This site asks a binder to do two things at once. Much of the surface is nonpolar, built from tryptophan, proline, isoleucine, leucine and valine, and it rewards side chains that shed water. Threaded through it are acids and arginines, which penalize a buried charge that has no partner and repel one of the same sign. A good binder has to cover the greasy part and still place each charge opposite its complement.

The target is the nickel-type superoxide dismutase maturation protease from a Candidatus Saccharibacteria bacterium, and the binder is a nanobody. Every structure and every outcome below was computed; none was measured in an assay.

Target sequence: MKKMLYIRRVVGKSMWPILDPEQVVLVMRKRRYREEDVVVILHDGKEKIKRIREEHRGRFDMRGDNPARSTDSRHFGLIEKSDIIGKVIWPRV

Starting binder sequence: QVQLVESGGGLVQAGDSLRLSCAASGLDSDDYKLGWFRQAPGREREFVASINIFSGFTYGTDSVKGRFAISRDNAKNTMYLQMNSLKPEDTAVYYCAALNLLSRSRTFSYWGQGTQVTVSS

Folding the sequences together gives this model.
Amino acid sequence: MKKMLYIRRVVGKSMWPILDPEQVVLVMRKRRYREEDVVVILHDGKEKIKRIREEHRGRFDMRGDNPARSTDSRHFGLIEKSDIIGKVIWPRV
Amino acid sequence: QVQLVESGGGLVQAGDSLRLSCAASGLDSDDYKLGWFRQAPGREREFVASINIFSGFTYGTDSVKGRFAISRDNAKNTMYLQMNSLKPEDTAVYYCAALNLLSRSRTFSYWGQGTQVTVSS
């Protein structure tokens, strides 16, 4: 059975003020991800936390909630579903 | 509906302590973050500290780290900012603010009227 639930600590300010640096989140693997979901992605060998702005043909436009402090799809383009680790399910965001 | 009222400001000497209070009403759930911002004359309003109502997690800006502490009294729906070792550069109007974590605005959108803190040398 694949691992479905993860604990992660927020690093950096890309999601401030919604998520603070060092805050703990619970992340759950989902079969589907929707607009407005906050997700953890794997990009360039690193885990990053972003919000799904929109989906286009199975690929996802990722944005930080803090645009000035976020490196996201404006910089690295769309993300494949297979690179999404899971959705933040706690805290609610 | 969300209303925030600050109190506790005043004139103090450098090195003194002061505690600000923010009475919060109209919060319809625990899905809020409360915070303190400050604005000195001629400067942009800046973030000071915040507390998540549900989890109690606190976060503060580097310039006040170790000197200011944010806390909350659940029974009174009151947030506090304990300010220790005050410096003249802490002089500002201090604002209580609230963020609805489920709102699409993703910013602090409820504000009090502010309370003046003046630190003389």

Numbering runs sequentially along each chain, so the nanobody numbers follow no antibody scheme.

In the starting model, binder CDR1 supplied two charges: Asp31 formed a salt bridge with target Arg92, and Lys33 formed one with target Asp20 while also hydrogen bonding to the backbone of Pro17. From CDR2, Phe54 lay against target Trp90, Phe57 against Asp20, Glu22 and Gln23, and Tyr59 against Trp16, Asp20 and Pro21. Framework Phe47 also met Trp16. In CDR3, Leu99, Leu101 and Phe108 covered target Pro17 and Ile18, Leu102 reached Arg92 and Val93, and Arg104 and Arg106 paired with target acids.

### p.Ser50Gly

The first candidate replaced a small polar CDR2 residue with glycine, and it was disfavored by the calculation. Binder Ser50 had only a marginal contact with target Asp20, and Gly50 had none. Leu102, elsewhere in the binder, also lost its contact with target Val93. Losing a small polar side chain beside an acid may have contributed. The starting binder remained the current lead.

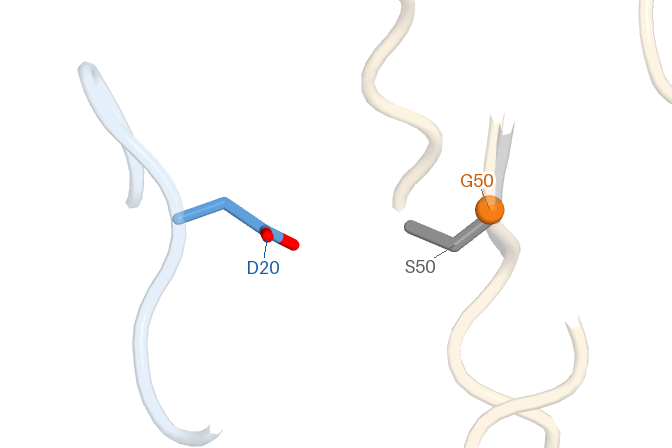
Close-up of p.Ser50Gly near target Asp20, with the old side chain in gray, the new one in orange and target residues in blue. The close-ups each come from a single predicted structure, whose polar contacts are dashed; only those that persist from model to model count as bonds in the text.

### p.Ser109Asp

This change put an acid near the end of CDR3, and the score hardly moved. Neither Ser109 nor Asp109 came close enough to the target to make a lasting contact, which probably explains why the added charge had little effect. The lead was unchanged.

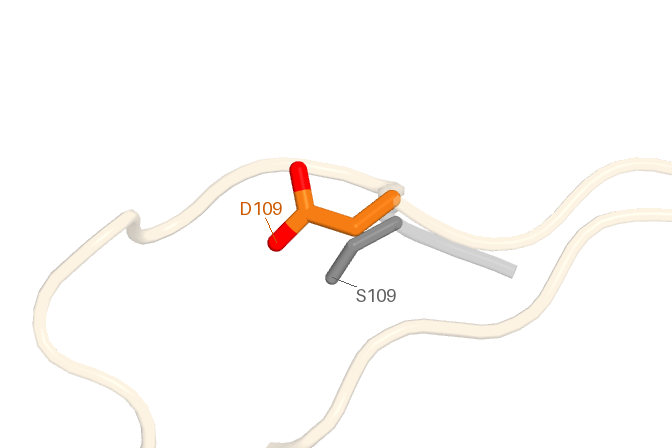
Close-up of p.Ser109Asp, where no target residue is close enough to be drawn.

### p.Arg106Asp

Here a CDR3 base became an acid, and the candidate was far inferior by the score. Arg106 had touched target Ile18, Arg51 and Asp65 and formed salt bridges with Glu36 and Asp65. Asp106 met only Pro67. Neighbors shifted too: Arg104 left Glu36 and moved against Arg51, a like charge, although it gained a hydrogen bond to the backbone of Val93. The likely reason is charge, since an acid cannot pair with Glu36 or Asp65. The starting binder was kept.

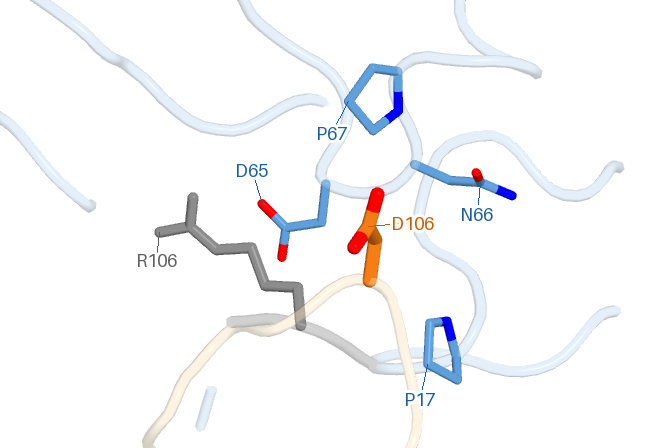
Close-up of p.Arg106Asp, with the old binder laid onto the new pose and target Pro17, Asp65, Asn66 and Pro67 drawn.

### p.Phe108Leu

Trading this CDR3 aromatic for a smaller aliphatic residue was expected to hurt. Phe108 had rested on target Pro17, while Leu108 made no lasting contact. Arg106 also lost its close approach to Asp65, though not its salt bridges. A plausible reading is that leucine was too small to cover the proline as phenylalanine had. The lead did not change.

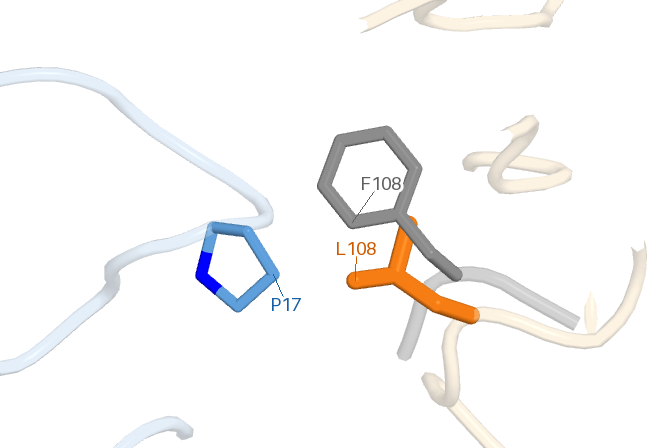
Close-up of p.Phe108Leu beside target Pro17.

### p.Phe57Ile

This CDR2 change, again from an aromatic to an aliphatic residue, left the ranking about level. That is surprising from the contacts alone: Phe57 had touched target Asp20, Glu22 and Gln23, and Ile57 held none of them. Phe54 also lost Trp90, and Leu102 lost Val93. The contacts do not explain why so little changed. One possibility is that a phenylalanine set among polar residues had been contributing little. The starting binder stayed in place.

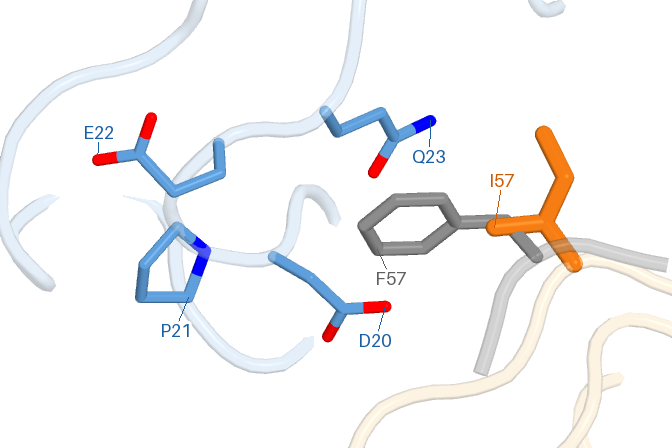
Close-up of p.Phe57Ile, with target Asp20, Pro21, Glu22 and Gln23 drawn.

### p.Phe54Val

Shrinking this CDR2 aromatic to valine was favored by the calculation. Val54 still sat against target Trp90, as Phe54 had, and binder Asp31 now made close contact with Arg92 in addition to their salt bridge. It may be that a smaller nonpolar residue was enough to cover the tryptophan here. This candidate became the current lead, so every later one carried Val54.

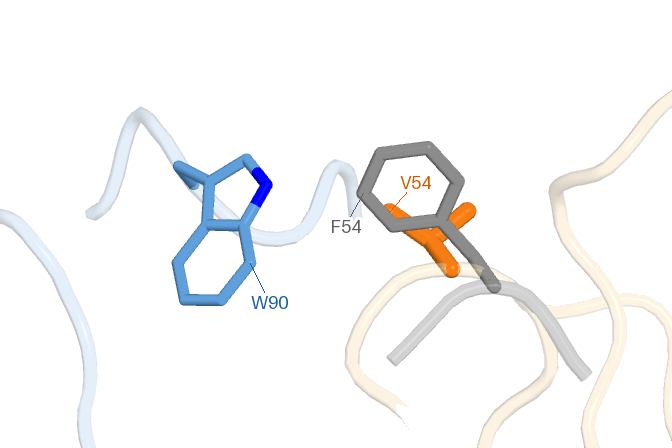
Close-up of p.Phe54Val at target Trp90.

### p.Tyr59Ile

Removing the tyrosine at the end of CDR2 was expected to weaken binding. Tyr59 had spanned target Trp16, Asp20 and Pro21; Ile59 kept only Asp20. The closer contact between Asp31 and Arg92 disappeared as well. Isoleucine has neither the aromatic ring nor the hydroxyl, and its smaller reach probably left Trp16 and Pro21 less covered. The Val54 design remained the lead.

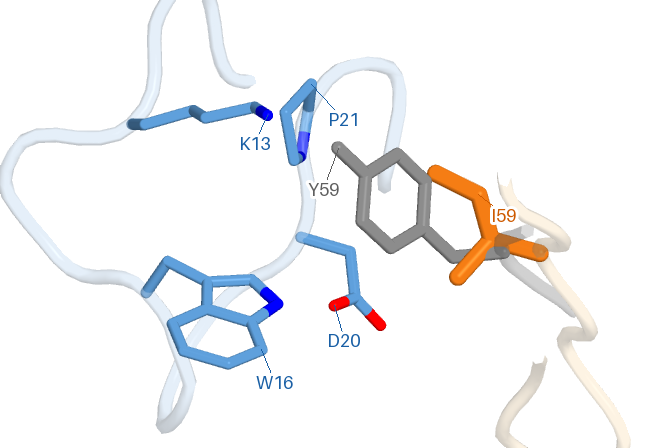
Close-up of p.Tyr59Ile, with target Lys13, Trp16, Asp20 and Pro21 drawn.

### p.Thr107Ala

Trimming this CDR3 threonine to alanine made no real difference to the score. Both residues only grazed target Pro17, so the hydroxyl and methyl that were lost had probably been doing little at the interface. The lead was retained.

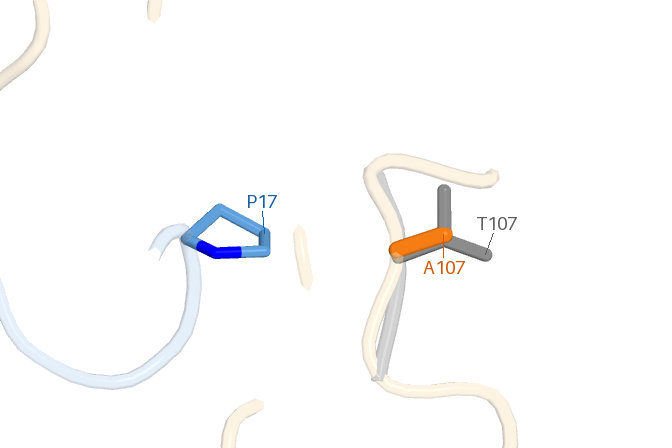
Close-up of p.Thr107Ala near target Pro17.

### p.Arg106Met

This candidate returned to position 106 with a long but uncharged side chain, and it was strongly disfavored. In the current lead, Arg106 paired with target Glu36 and touched Ile18, Arg51 and Asp65. Met106 reached Asp65 and Asn66 but could form no salt bridge. Contacts from Asp31 to Arg92 and from Leu99 to Ile18 were also lost. Length without positive charge was apparently not enough. The lead held.

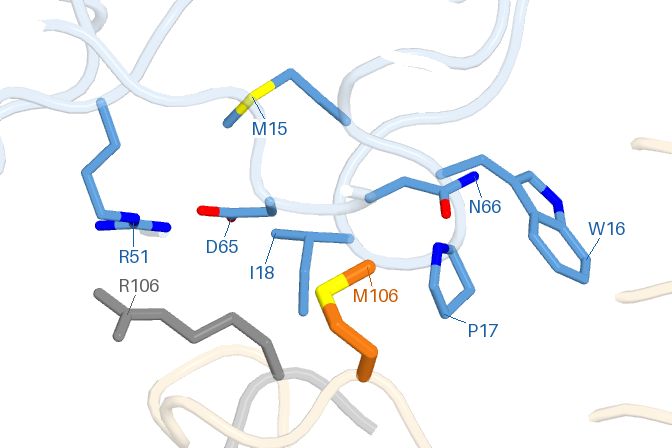
Close-up of p.Arg106Met, with target Met15, Trp16, Pro17, Ile18, Arg51, Asp65 and Asn66 drawn.

### p.Val54Glu

Putting an acid at the recently changed CDR2 position gave a near tie with the current lead. Val54 had covered target Trp90, whereas Glu54 only brushed Trp90 and Pro91, and Asp31 lost its closer contact with Arg92. Those losses would suggest a penalty, yet none appeared, and the contacts do not say why. Val54 was kept.

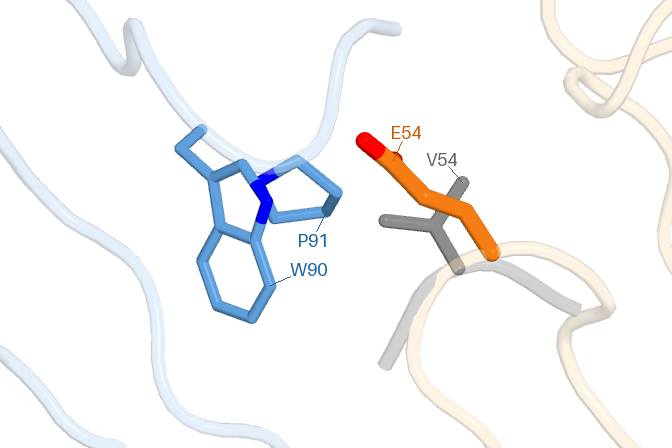
Close-up of p.Val54Glu at target Trp90 and Pro91.

### p.Arg106Lys

Swapping one base for another in CDR3 came out about even. Lys106 reproduced what Arg106 had done: the salt bridge with target Glu36, the contacts with Ile18 and Asp65, and the uncomfortable closeness to Arg51. Only the Asp31 contact with Arg92 was lost elsewhere. Keeping the positive charge probably preserved the score. The lead still carried Arg106.

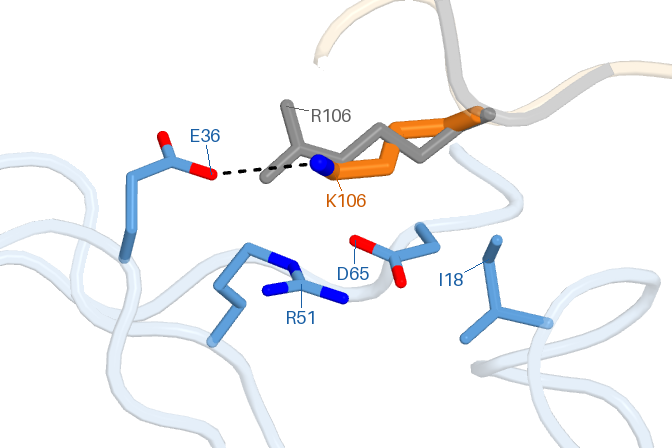
Close-up of p.Arg106Lys, with target Ile18, Glu36, Arg51 and Asp65 drawn.

### p.Ser50Asp

An acid at this CDR2 position was expected to hurt badly. Ser50 had sat at the edge of target Asp20; Asp50 placed a second negative charge beside it. Tyr59 lost Trp16, Leu102 lost Val93, and Asp31 lost its closer contact with Arg92. Repulsion between the two acids is the likely cause. The lead stood.

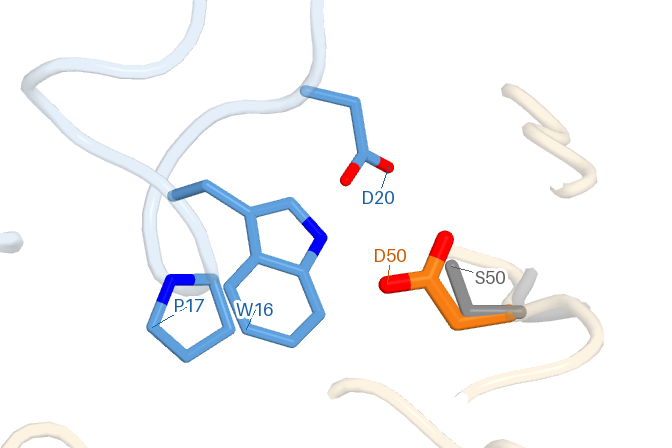
Close-up of p.Ser50Asp, with target Trp16, Pro17 and Asp20 drawn.

### p.Leu101Gly

Stripping the side chain from this CDR3 leucine gave a candidate inferior by the score. Leu101 had covered target Ile18, and Gly101 left it bare. Contacts from Asp31 to Arg92, Leu102 to Val93 and Arg106 to Asp65 went too. The loss of nonpolar cover over an isoleucine is a reasonable explanation. The lead was not replaced.

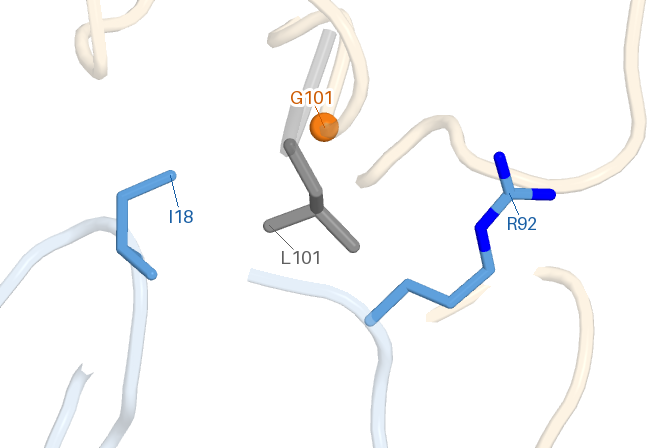
Close-up of p.Leu101Gly, with target Ile18 and Arg92 drawn.

### p.Lys33Arg

In CDR1, one base replaced another, and the calculation disfavored it heavily. On paper Arg33 did more than Lys33: it kept the salt bridge with target Asp20 and the hydrogen bond to the backbone of Pro17, and added hydrogen bonds to the Ile18 backbone and to Gln23. The one listed loss was Leu102 against Val93. These contacts do not account for so large a drop. Lys33 stayed in the lead.

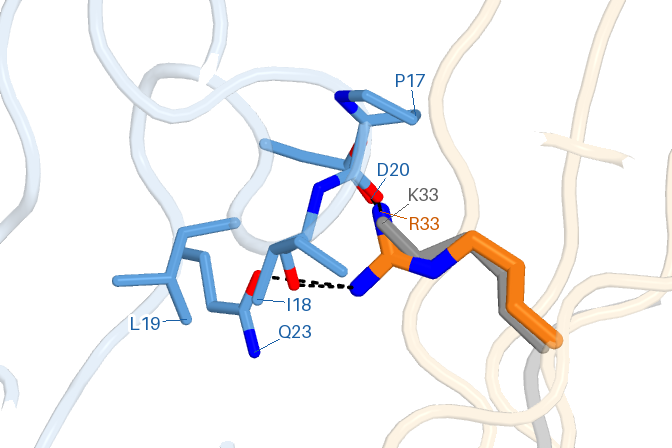
Close-up of p.Lys33Arg, with target Pro17, Ile18, Leu19, Asp20 and Gln23 drawn.

### p.Ser50Gly, on the Val54 background

The glycine change was tried again, now on the current lead, and was predicted to be much worse. As before, the slight contact between Ser50 and target Asp20 vanished, and this time nothing else was lost. So small a contact seems unlikely to explain the whole drop; glycine's added backbone flexibility is one possible factor. Ser50 was retained.

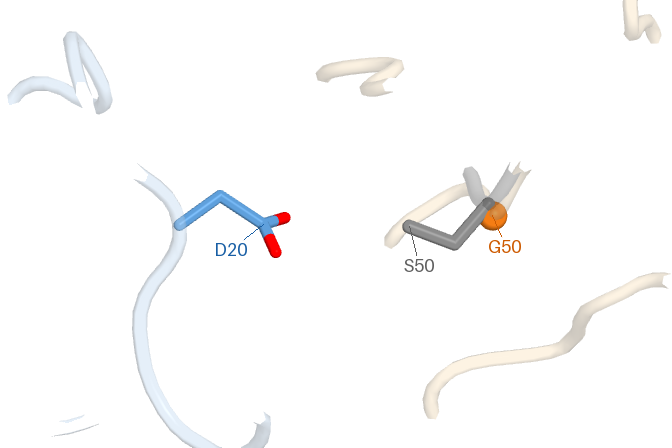
Close-up of p.Ser50Gly on the Val54 background, near target Asp20.

### p.Arg106Glu

A longer acid at position 106 was also expected to hurt, by a plain margin. Glu106 gave up the salt bridge with target Glu36 and the contacts with Ile18, Arg51 and Asp65, touching Pro67 instead. Arg104 moved against Arg51, and Asp31 lost its closer contact with Arg92. As with aspartate, negative charge is poorly suited to a spot near Glu36 and Asp65. The lead was unchanged.

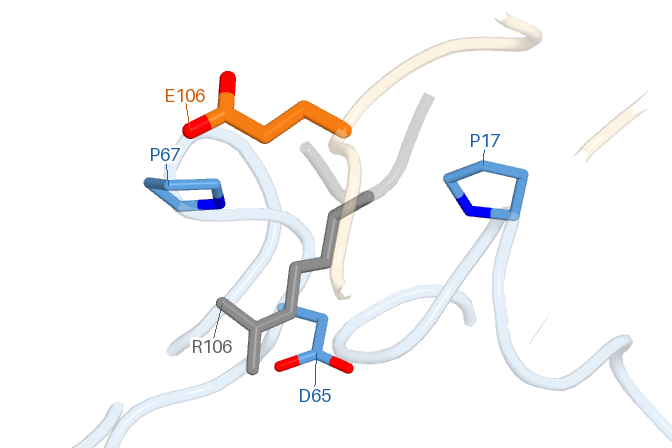
Close-up of p.Arg106Glu, with the old binder laid onto the new pose and target Pro17, Asp65 and Pro67 drawn.

### p.Leu99Ile

This exchange of one CDR3 aliphatic for its isomer was superior by the score. Ile99 touched target Pro17 and Ile18, just as Leu99 had, so the contacts do not reveal the source of the gain. The branched shape may simply suit the spot better. The candidate became the current lead, now carrying Val54 and Ile99.

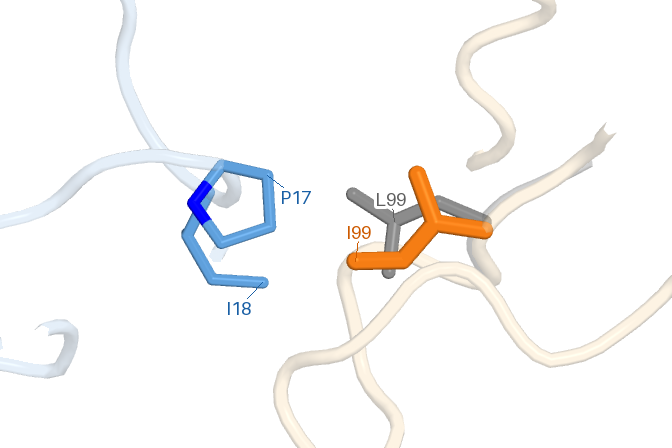
Close-up of p.Leu99Ile, with target Pro17 and Ile18 drawn.

### p.Asn52Ile

Replacing a polar CDR2 residue with a nonpolar one was expected to help. Asn52 had only grazed target Gln23, while Ile52 settled firmly against it. The extra nonpolar contact, perhaps with the lower cost of drying isoleucine than asparagine, could explain the gain. This candidate became the lead, adding Ile52 to Val54 and Ile99.

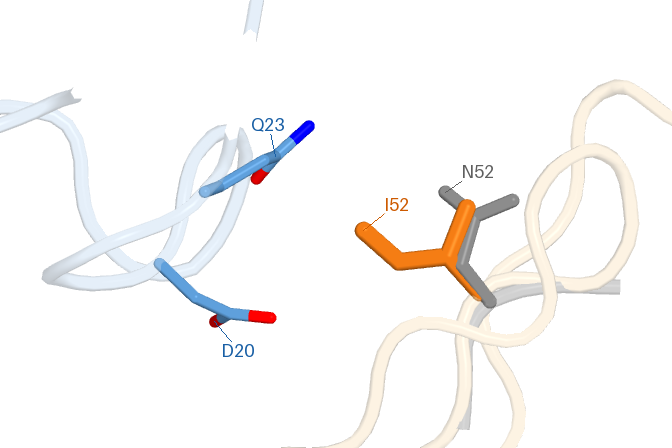
Close-up of p.Asn52Ile, with target Asp20 and Gln23 drawn.

### p.Leu101Tyr

Enlarging the CDR3 leucine to tyrosine was heavily disfavored. Leu101 had covered target Ile18; Tyr101 only skimmed Ile18 and Arg92. Val54 and Ser55 lost Trp90, and Arg104 lost Glu36. The bulkier ring probably did not fit where leucine had. Leu101 stayed.

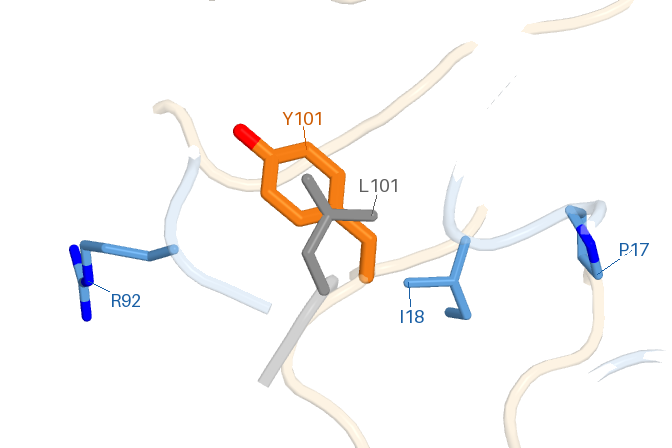
Close-up of p.Leu101Tyr, with target Pro17, Ile18 and Arg92 drawn.

### The final design

The best design overall was therefore the starting nanobody with p.Asn52Ile + p.Phe54Val + p.Leu99Ile, and it was predicted to be far better than the start.

Final binder sequence: QVQLVESGGGLVQAGDSLRLSCAASGLDSDDYKLGWFRQAPGREREFVASIIIVSGFTYGTDSVKGRFAISRDNAKNTMYLQMNSLKPEDTAVYYCAAINLLSRSRTFSYWGQGTQVTVSS

Its modelled interface kept the original charge pairs at Asp31, Lys33 and Arg106. Tyr59 now also hydrogen bonded to target Lys13, and Ser55 joined Val54 against Trp90.

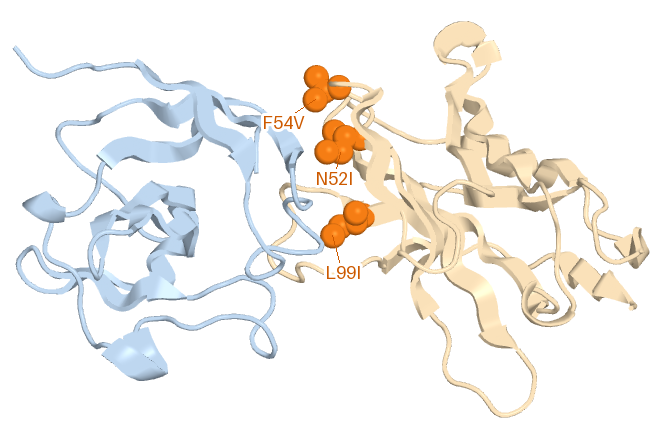
The whole final complex, with the target in pale blue, the binder in pale orange and the changed side chains at positions 52, 54 and 99 as orange spheres.

### What this target wants from a binder

The predictions favor a positive charge at binder position 106, facing target Glu36 and Asp65. Arginine and lysine scored alike, while methionine, aspartate and glutamate all fell behind. At position 33, near Asp20, they favor lysine specifically, for reasons the contacts leave open.

Over target Pro17 and Ile18, they favor fitted nonpolar side chains: isoleucine at 99, leucine at 101 and phenylalanine at 108. Position 101 tolerated neither glycine nor tyrosine. Tyrosine is favored over isoleucine at 59, where it spans Trp16, Asp20 and Pro21, and isoleucine over asparagine at 52, against Gln23. At 54, valine beat phenylalanine but only tied with glutamate, so contact with Trp90 is not clearly what matters there.

Serine is favored at position 50; glycine lost twice, and aspartate beside Asp20 lost heavily. Positions 57, 107 and 109 tolerated the single change tried at each. Above all, the predictions advise against placing acids near the target's acids, and against assuming that more contacts mean a better score.